Nanobody against a DUF1416 domain-containing protein: interface changes, trial by trial

Target, a DUF1416 domain-containing protein from Streptosporangiales (possibly one domain of it): MSQGCGAPAQTVTLPVGVDLSSQAIIQGVVTGTGGTAYARLLDRTGEFAGEVVVSDEGVFRFFAAPGRWTVRIIAAGGVTRDVEVEAKLGEVTQVSIDL
Starting nanobody (VHH): QVQLQESGGGLVQPGGSLRLSCAASGSISSIFATGWYRQAPGKQREQVATIFDDGITLYADSVKGRFTISRDNAKNTVYLQMNSLKPEDTAVYYCNALTIVNGRLIPLSWGQGTQVTVSS

The predicted pose of the binder on its target:
């Protein structure tokens, strides 16, 4: 089963009536992918919470509940990289990942 | 310091179109996202469209397919193209931006907005 093949683009529908300034946002930039890459969000127990396609500019973004998360980058050739992050309400947690 | 100015509202018949403009000045590089919001009399302000610094857009379900948010970086202006307007789109429309200071999302103060009225 090809994980990530059906992942949505970074344009994601949210309840737009929600105040974005109060959200917990995880955003990152990935370099060195060599092609299409995916960002997978795993919760604190390692369970899948979501996945998006990394944009052509290397950007991914998640709107997550506050707390600890793992971002897994999945790139061409079976390359993966995990980064632990903490999401906080009203903040953007930014990560940079060079593969 | 970022400042935003809305314009482009007016009176239009159902099915008509308007384009709103949100011109930015000041410390524009700190903008994380710019959004269009609306508030009808007696209702809470709601966000209808957002464009992020990387160009990704979000829309409320009520306007998806009818409204388009876009940005012209040369003019530091964000637009809301509103097509197929309905009477329920009548509201004061505001733009606002989220800036980032030390990782925190900081919204600007609300301006006066621009009135959109859709009636026959």
């Amino acid at each position: 089963m090809s994980q990530g093949c059906g992942a949505p683009a970074q344009t994601v529908t949210l309840p737009v009536g929600v105040d974005l300034s109060s959200q917990a946002i995880i955003q990152g930039v990935v370099t060195g992918t060599g092609g299409t890459a995916y960002a997978r969000l795993l919760d604190r127990t390692g369970e899948f919470a979501g996945e998006v396609v990394v944009s052509d500019e290397g950007v991914f973004r998640f709107f997550a509940a506050p707390g600890r998360w793992t971002v897994r980058i999945i790139a061409a050739g079976g390359v993966t990289r995990d980064v632990e992050v903490e999401a906080k309400l009203g903040e953007v947690t930014q990560v940079s990942i060079d593969l | 310091q970022v400042q935003l100015q809305e314009s482009g509202g007016g009176l239009v018949q159902p099915g008509g179109s308007l384009r709103l403009s949100c011109a930015a000045s000041g410390s524009i590089s700190s903008i994380f996202a710019t959004g269009w919001y609306r508030q009808a009399p007696g209702k809470q302000r709601e966000q209808v469209a957002t464009i992020f610094d990387d160009g990704i857009t979000l829309y409320a379900d009520s306007v998806k397919g009818r409204f388009t948010i876009s940005r012209d970086n040369a003019k530091n202006t964000v637009y809301l193209q509103m097509n197929s307007l309905k009477p329920e789109d009548t509201a004061v429309y505001y733009c606002n931006a989220l800036t980032i200071v030390n990782g925190r999302l900081i919204p600007l103060s609300w301006g006066q907005g621009t009135q959109v009225t859709v009636s026959s």

Numbering runs sequentially along each chain as shown, not by an antibody scheme. The structures and the binding changes below are all a computational model's predictions; nothing here was observed in an experiment.

The modelled site on the target is mostly greasy, with a few charges. Val12, Leu14, Leu20, Ile25, Phe63 and Val92 offer nonpolar surface, while Arg61 is positive and Glu91 negative. In the starting model, the binder's CDR2 supplies Phe52, Asp53, Asp54, Ile56 and Leu58, with both aspartates pairing with Arg61. Its CDR3 supplies Leu98, Ile100, Gly103, Arg104, Leu105 and Pro107, and Phe32 comes from CDR1. "The parent" means the best design so far, to which each trial is compared.

1. The first trial was Asp53Gln + Leu105Ser. In the parent, Asp53 formed a salt bridge with the target's Arg61. Leu105 lay against the target's Ser21, Gly90, Glu91 and Val92, and its backbone hydrogen-bonded with that of Gly90. The pair was predicted to bind more weakly, so the parent stayed. The model gave no reliable placement for the new residues. A likely factor is that serine is too small and polar to replace leucine's greasy contact, though neutral Gln53 may also have contributed.

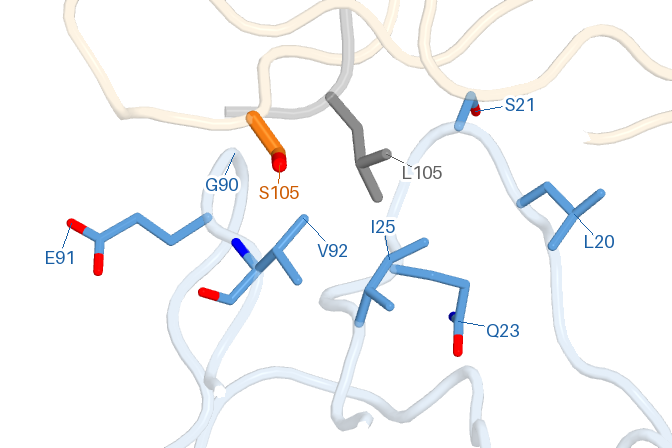
Leu105Ser, with the old side chain in gray, the new one in orange and target residues, including Ser21, Gly90 and Val92, in blue. Each close-up shows one of several predicted models, with close polar atoms joined by dashes; the text follows the consensus of the predictions, so the two can differ.

2. Next came Phe52Tyr + Leu105Gln. Phe52 rested on the target's Leu20, Arg61 and Phe63; Leu105 had the contacts described above. The modelled interaction got weaker, and the parent was kept. No trustworthy contacts could be read for either new residue. Glutamine's polar side chain probably suits the nonpolar surface around Val92 poorly, but the trial cannot separate that from the effect of Tyr52.

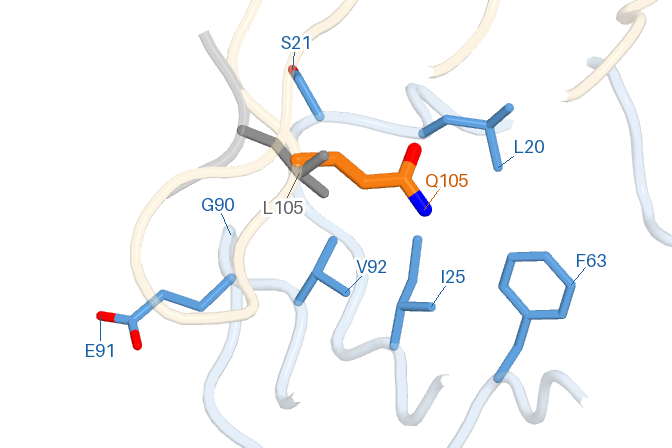
Leu105Gln laid onto the parent's pose, with the target's Ile25, Phe63, Gly90 and Val92 among the residues drawn.

3. Phe32Val + Thr50His altered CDR1 and CDR2. Phe32 covered the target's Ile25 and Val92, while Thr50 only grazed Leu20. This was a poorer predicted binder, and neither change was carried forward. The new contacts were not resolved with confidence. Valine is nonpolar like phenylalanine but much smaller, so lost contact area is one plausible reason; His50 may matter too.

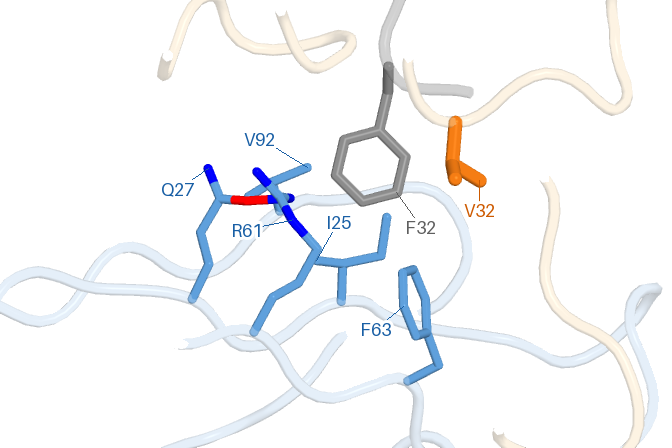
Phe32Val, with the target's Ile25, Gln27, Arg61, Phe63 and Val92.

4. Tyr59Asn + Arg104Gly followed. Tyr59 made only slight contact with the target's Thr13 and Leu14, whereas Arg104 lay along Glu91 and formed a salt bridge with it. The double change was predicted to impair binding, leaving the parent in place. Its interface could not be modelled reliably. Glycine has no side chain to pair with Glu91, which may account for part of the loss.

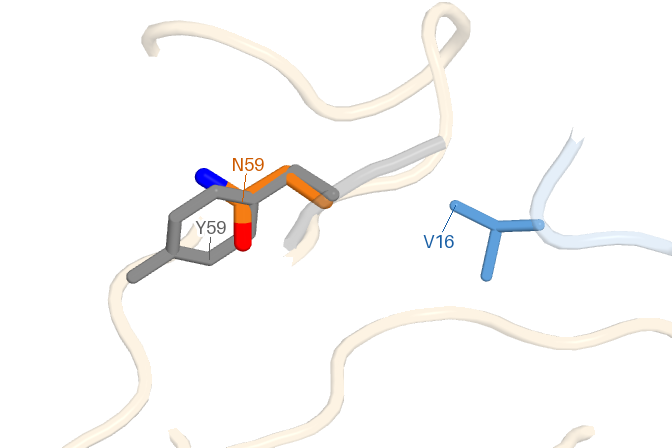
Tyr59Asn laid onto the parent's pose, with the target's Val16.

5. This trial combined Leu58Asp + Leu98Gly. Leu58 sat on the target's Val12 and Leu14, and Leu98 on Leu20 and Ser21. Affinity was expected to be reduced, and the parent remained. Again the model did not settle on dependable contacts. Aspartate would place a negative charge beside nonpolar residues, a probable penalty, while glycine gives up the leucine side chain altogether.

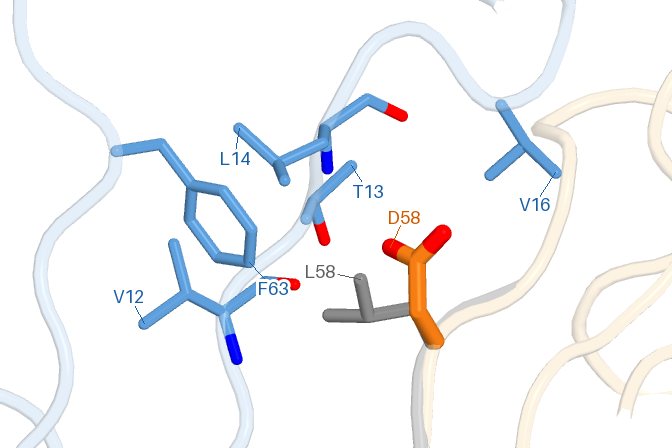
Leu58Asp laid onto the parent's pose, with the target's Val12, Leu14 and Phe63 among the residues drawn.

6. Asp54Glu + Leu98Tyr kept the charge at one position and added an aromatic ring at the other. Asp54 touched the target's Val59 and paired with Arg61; Leu98 covered Leu20 and Ser21. The modelled interaction became weaker, so neither change was kept. No firm new contacts emerged. Charge alone cannot explain this, since glutamate is also negative; its extra length, or the bulk of Tyr98, may fit less well.

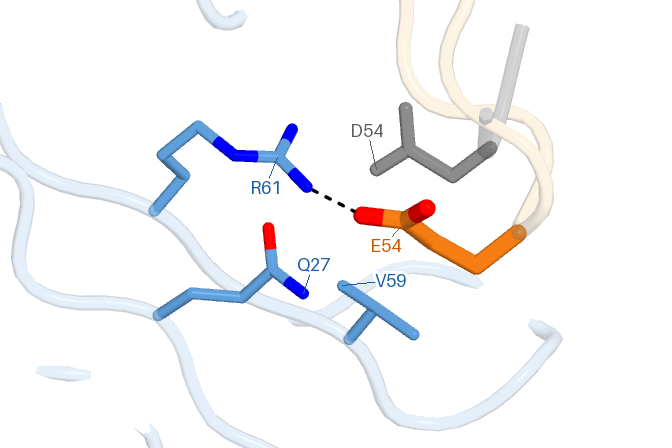
Asp54Glu, with the target's Gln27, Val59 and Arg61.

7. Phe32Tyr + Gly103Asn was tried next. Phe32 lay against the target's Ile25 and Val92, and Gly103 shared a backbone-to-backbone hydrogen bond with Val92. The pair was predicted to bind more tightly and became the new parent. Tyr32 kept the old contacts, reached Gln27 as well, and hydrogen-bonded to Gln27 and Arg61. Asn103 kept its backbone bond. The tyrosine's hydroxyl is the likelier source of the gain, though the two changes were not separated.

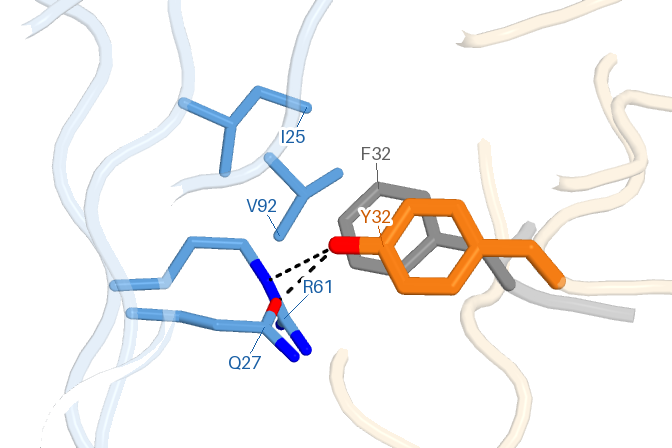
Phe32Tyr, with the target's Ile25, Gln27, Arg61 and Val92.

8. Tyr32Phe + Leu58Ala started from that new parent. Tyr32 had the contacts just described; Leu58 touched the target's Val12, Leu14 and Phe63. Predicted binding was essentially unchanged, and the parent was retained. Phe32 lost both hydrogen bonds but still lay on Gln27 and Val92, while Ala58 held all three of its neighbors. Elsewhere, the binder's Tyr37 and Arg45 gained contacts with Asp19, including a salt bridge from Arg45. These gains may have offset the lost hydrogen bonds.

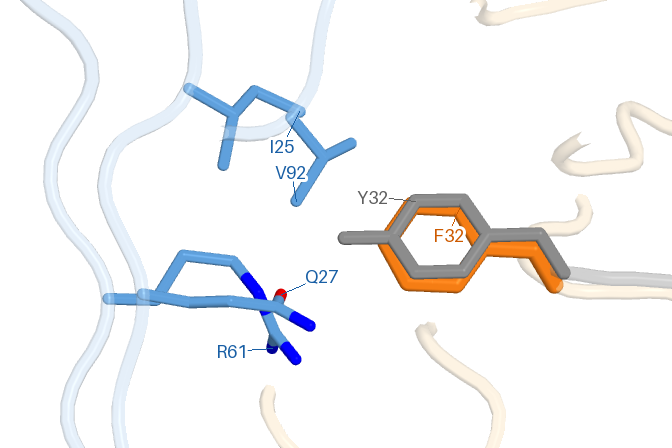
Tyr32Phe, with the target's Ile25, Gln27, Arg61 and Val92.

9. Thr57Leu + Leu58Ala kept Tyr32. Thr57 had barely brushed the target's Gln10 and Thr11, and Leu58 touched Val12, Leu14 and Phe63. This pair was expected to enhance affinity, and both changes were carried forward. Leu57 now lay on Ala9 and made backbone hydrogen bonds with Gln10 and Val12; Ala58 kept its contacts. The Tyr37 and Arg45 contacts with Asp19 appeared here too. The added backbone bonding is a plausible reason, but the pair was not split.

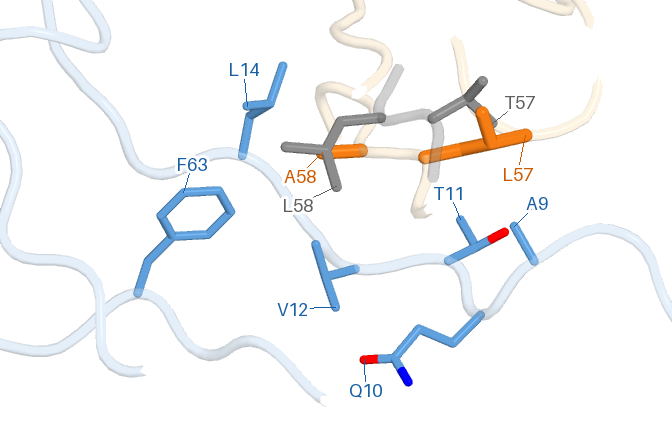
Thr57Leu and Leu58Ala, with the target's Ala9, Gln10, Val12, Leu14 and Phe63 among the residues drawn.

10. Four changes came together: Phe52Met + Asp54Leu + Leu98Met + Arg104Lys. In the parent, Phe52 met the target's Leu20, Arg61 and Phe63. Asp54 paired with Arg61, Leu98 covered Leu20 and Ser21, and Arg104 paired with Glu91. The set was predicted to bind far more weakly, and the parent stood. Its contacts were not reliably placed. Leu54 cannot form a salt bridge with Arg61, a likely contributor, but the individual effects are unknown.

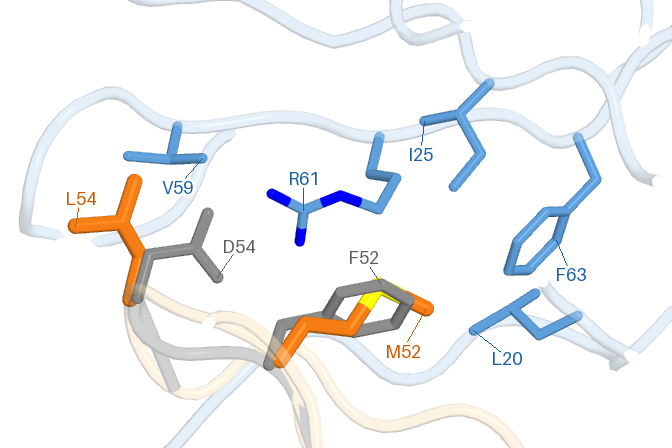
Phe52Met and Asp54Leu laid onto the parent's pose, with the target's Leu20, Val59, Arg61 and Phe63 among the residues drawn.

11. Ala33Arg + Asp54Glu + Leu98Phe + Leu105Thr was another group of four. Ala33 only skimmed the target's Leu20. Asp54 paired with Arg61, and Leu98 sat on Leu20 and Ser21. Leu105 covered Ser21, Ile25, Gly90 and Val92, with a backbone bond to Gly90. Binding was predicted to be severely impaired, and nothing was kept. No dependable pose was available to compare. Threonine is smaller and more polar than leucine, so it probably covers this greasy patch less well.

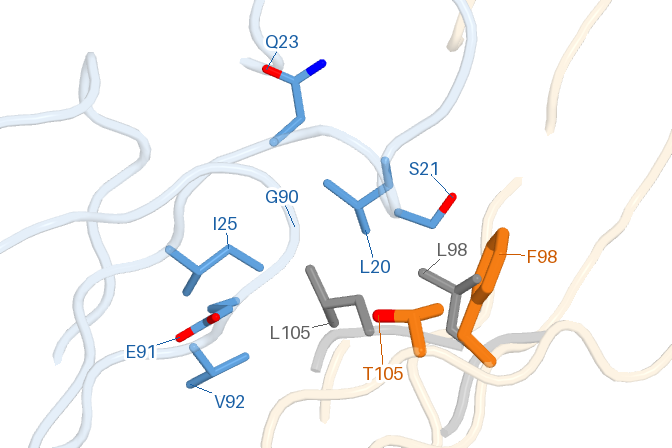
Leu98Phe and Leu105Thr laid onto the parent's pose, with the target's Leu20, Ser21, Ile25 and Val92 among the residues drawn.

12. The next set was Phe52Ile + Ile56Met + Leu57Gly + Leu105Pro. Phe52 and Leu105 had the same target contacts as before. Ile56 touched Gln10, Val59, Phe60 and Arg61, and Leu57 made its backbone bonds with Gln10 and Val12. This was a much poorer predicted binder; the parent was unchanged. The new interface was left unresolved. Proline lacks the backbone N–H of other residues and is rigid, which may disturb the strand-like pairing near Gly90, but four changes share the result.

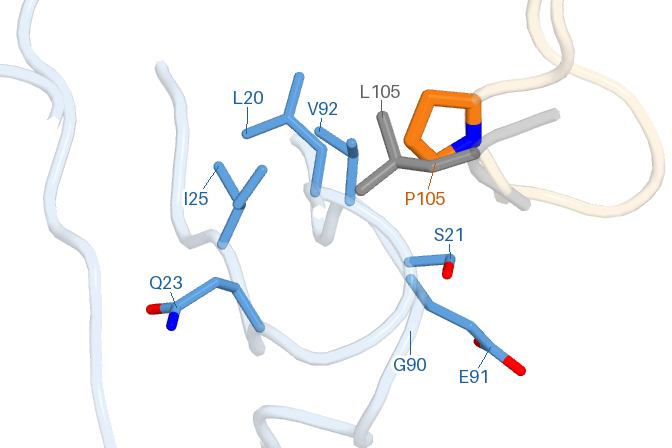
Leu105Pro, with the target's Ser21, Ile25, Gly90 and Val92 among the residues drawn.

13. Asp54Gly + Asn103Asp came next. Asp54 touched the target's Val59 and paired with Arg61, while Asn103 held the backbone bond with Val92. The modelled interaction got much weaker, and both changes were dropped. The model was not confident about where either new residue sat. Glycine leaves Arg61 without its charged partner, a reasonable partial explanation; the contribution of Asp103 remains open.

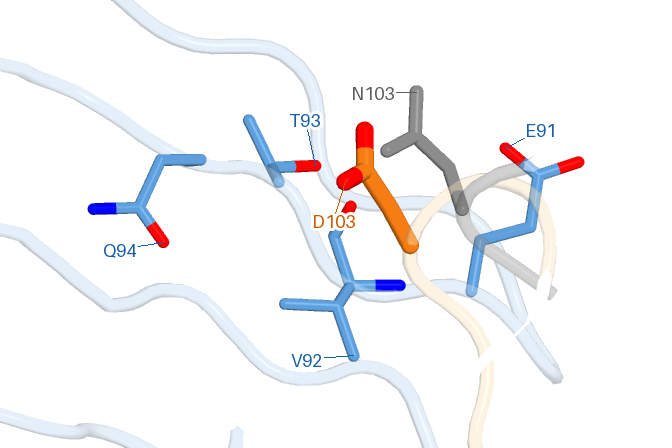
Asn103Asp laid onto the parent's pose, with the target's Glu91, Val92, Thr93 and Gln94.

14. Tyr32Phe + Phe52Trp changed two aromatic residues. Tyr32 hydrogen-bonded to the target's Gln27 and Arg61 and lay on Gln27 and Val92; Phe52 met Leu20, Arg61 and Phe63. A large drop in affinity was expected, so the parent remained. No reliable contacts replaced the old ones. Tryptophan's greater bulk may not fit where phenylalanine did, although losing the tyrosine's hydroxyl could add to the damage.

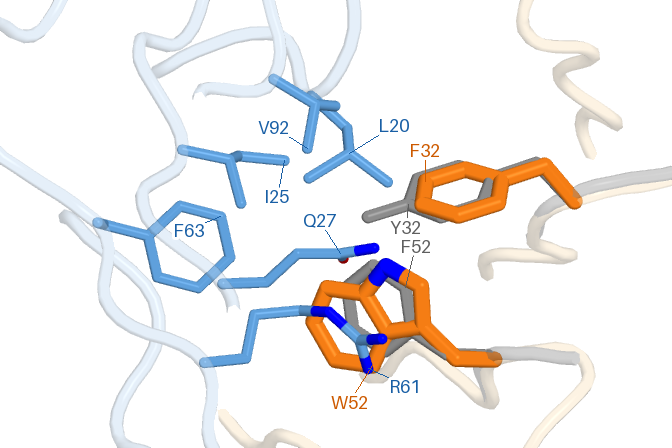
Tyr32Phe and Phe52Trp, with the target's Leu20, Gln27, Arg61, Phe63 and Val92 among the residues drawn.

15. Ala33Ser + Asp53Asn + Leu98His + Ile100Val were mostly modest substitutions. Ala33 grazed the target's Leu20, and Asp53 no longer had a steady contact in this parent. Leu98 covered Leu20 and Ser21, and Ile100 touched Val92. The group was predicted to improve binding and became the new parent. His98 kept its neighbors and added a hydrogen bond to Asp19, while Val100 stayed on Val92. Arg45 exchanged its salt bridge with Asp19 for a hydrogen bond to the backbone of Val18. The polar histidine beside Asp19 is a likely help, not a proven one.

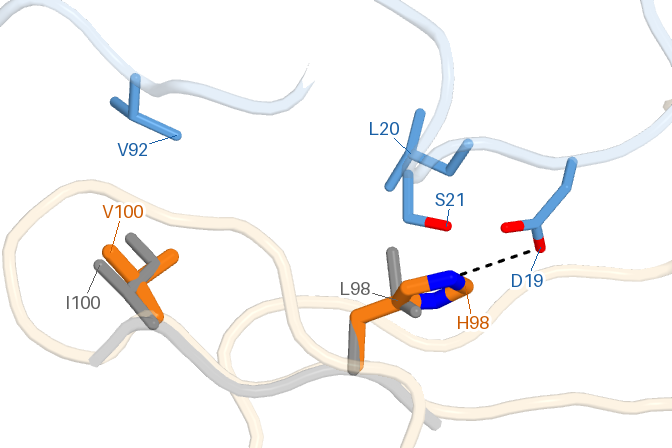
Leu98His and Ile100Val, with the target's Asp19, Leu20, Ser21 and Val92.

16. His98Gln + Val100Leu revisited the same loop. His98 bonded to the target's Asp19 and covered Leu20 and Ser21; Val100 touched Val92. The pair was predicted to bind more weakly, and the parent was kept. Gln98 bonded instead to Gln23 and the backbone of Leu20, while Leu100 still met Val92. The binder's Tyr37 also lost its contact with Asp19 and its hydrogen bond to Leu20's backbone. Losing polar contacts around Asp19 may explain the decline, though new ones partly replaced them.

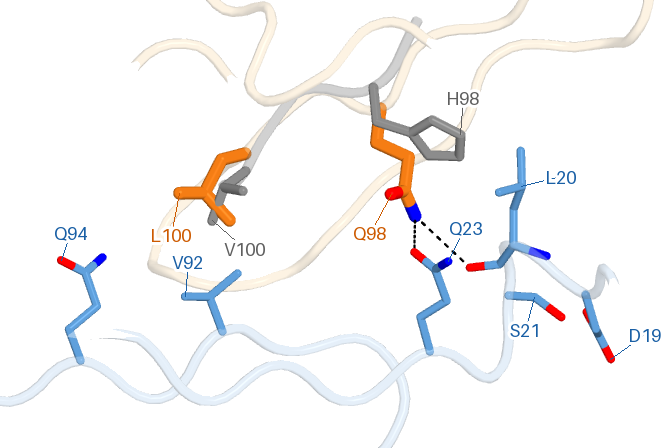
His98Gln and Val100Leu, with the target's Asp19, Leu20, Gln23 and Val92 among the residues drawn.

17. Tyr32Phe + Tyr59Trp + Val100Phe + Leu105Met followed. Tyr32 and Val100 had their usual target contacts. Tyr59 lay on Thr11 and made backbone bonds with Val12 and Leu14. Leu105 covered Leu20, Ser21, Ile25, Gly90 and Val92, with its backbone bond to Gly90. Affinity was expected to fall sharply, and no change was retained. Trp59 kept its contacts and Phe100 added Gln94, but Phe32 barely reached the target. Met105 lost Ile25, Gly90, Val92 and the backbone bond. That shrunken contact at 105 is a plausible cause, though not an isolated one.

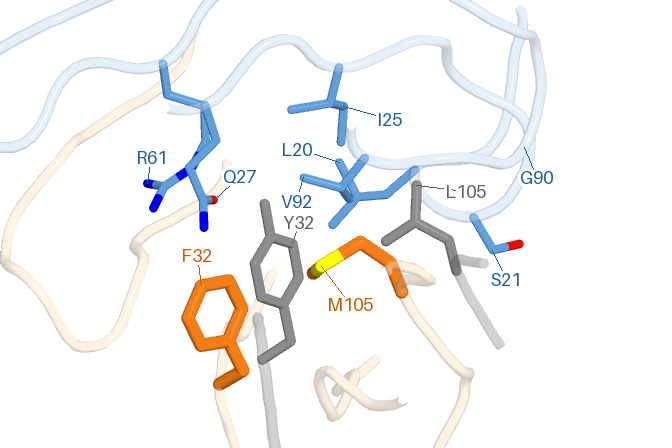
Tyr32Phe and Leu105Met, with the target's Ile25, Gln27, Arg61, Gly90 and Val92 among the residues drawn.

18. Leu57Tyr + Leu105Tyr put two larger aromatic residues in place of leucines. Leu57 made backbone bonds with the target's Gln10 and Val12; Leu105 had the broad contact described in the previous trial. This was a far poorer predicted binder, and the parent stayed. The whole pose shifted. Tyr57 lost its backbone bonds, whereas Tyr105 kept the one with Gly90 and touched Gln23, Ile25, Phe63, Glu91 and Val92. Tyrosine's bulk may have forced the shift, but which position drove it is unclear.

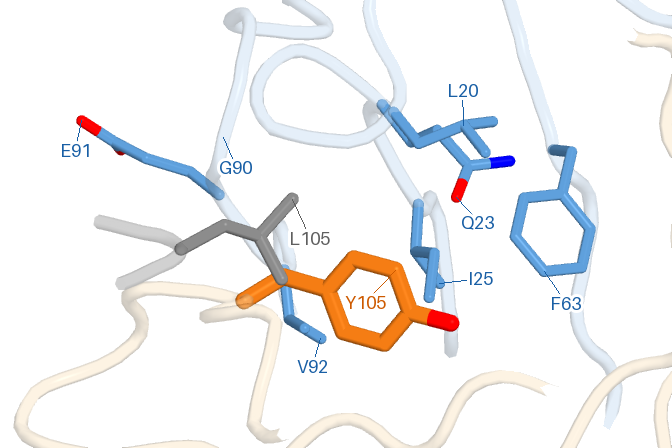
Leu105Tyr, with the target's Ile25, Phe63, Gly90 and Val92 among the residues drawn.

19. The last trial was Tyr32Phe + Gly55Tyr + Leu57Ile + Asn103Ser. Tyr32 bonded to the target's Gln27 and Arg61, Gly55 had no steady contact, Leu57 held its two backbone bonds, and Asn103 held one with Val92. Binding was predicted to be greatly impaired, and the parent was kept. Phe32 lay on Ile25, Arg61 and Val92 without hydrogen bonds. Ile57 lost its backbone bonds, Ser103 kept its own, and Tyr55 still touched nothing steadily. The lost hydrogen bonds fit the decline, but its source cannot be assigned to one change.

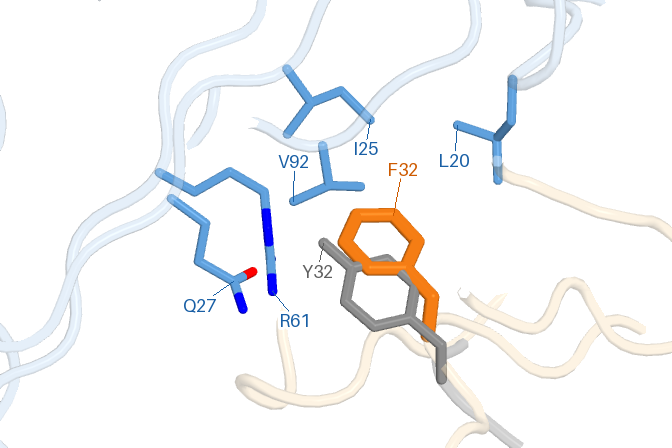
Tyr32Phe, with the target's Leu20, Ile25, Gln27, Arg61 and Val92.

The best design overall was the one from trial 15, predicted to bind far more tightly than the start. It carries Phe32Tyr, Ala33Ser, Asp53Asn, Thr57Leu, Leu58Ala, Leu98His, Ile100Val and Gly103Asn.

Final nanobody: QVQLQESGGGLVQPGGSLRLSCAASGSISSIYSTGWYRQAPGKQREQVATIFNDGILAYADSVKGRFTISRDNAKNTVYLQMNSLKPEDTAVYYCNAHTVVNNRLIPLSWGQGTQVTVSS

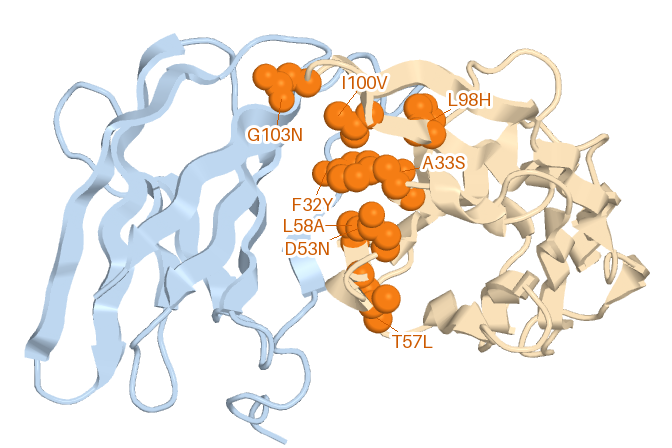
The whole final complex, with the target in pale blue, the binder in pale orange and the side chains that differ from the start as orange spheres.

What this target wants from a binder, as far as the predictions go:

At 105, they favor leucine, which covers the target's Ile25 and Val92 while its backbone bonds with Gly90. Ser, Gln, Thr, Pro, Met and Tyr all appeared in weaker combinations. At 52, phenylalanine against Arg61 and Phe63 is favored; Tyr, Met, Ile and Trp each belonged to a losing set.

Position 54 seems to need aspartate, not just any negative charge, to pair with Arg61: sets with Glu, Leu or Gly all fared worse. By contrast, Asp53 could become asparagine within an improved design.

At 32, tyrosine can bond to Gln27 and Arg61. Its advantage is likely but unproven, because returning to phenylalanine alongside Leu58Ala cost nothing. Small alanine is accepted at 58, while aspartate there is a poor bet. Leucine at 57 is favored alongside it, with backbone bonds to Gln10 and Val12.

In CDR3, histidine at 98 suits the area around Asp19 and Leu20, and a compact valine at 100 is enough to meet Val92. Asparagine at 103 is compatible with the backbone bond there. Arginine at 104 is best left alone, though its role in the final model is less clear.

Above all, avoid polar or poorly fitting replacements at 105 and 52, and avoid removing the charge at 54. Most changes were tested in groups, so these are leads for single-change tests, not settled rules.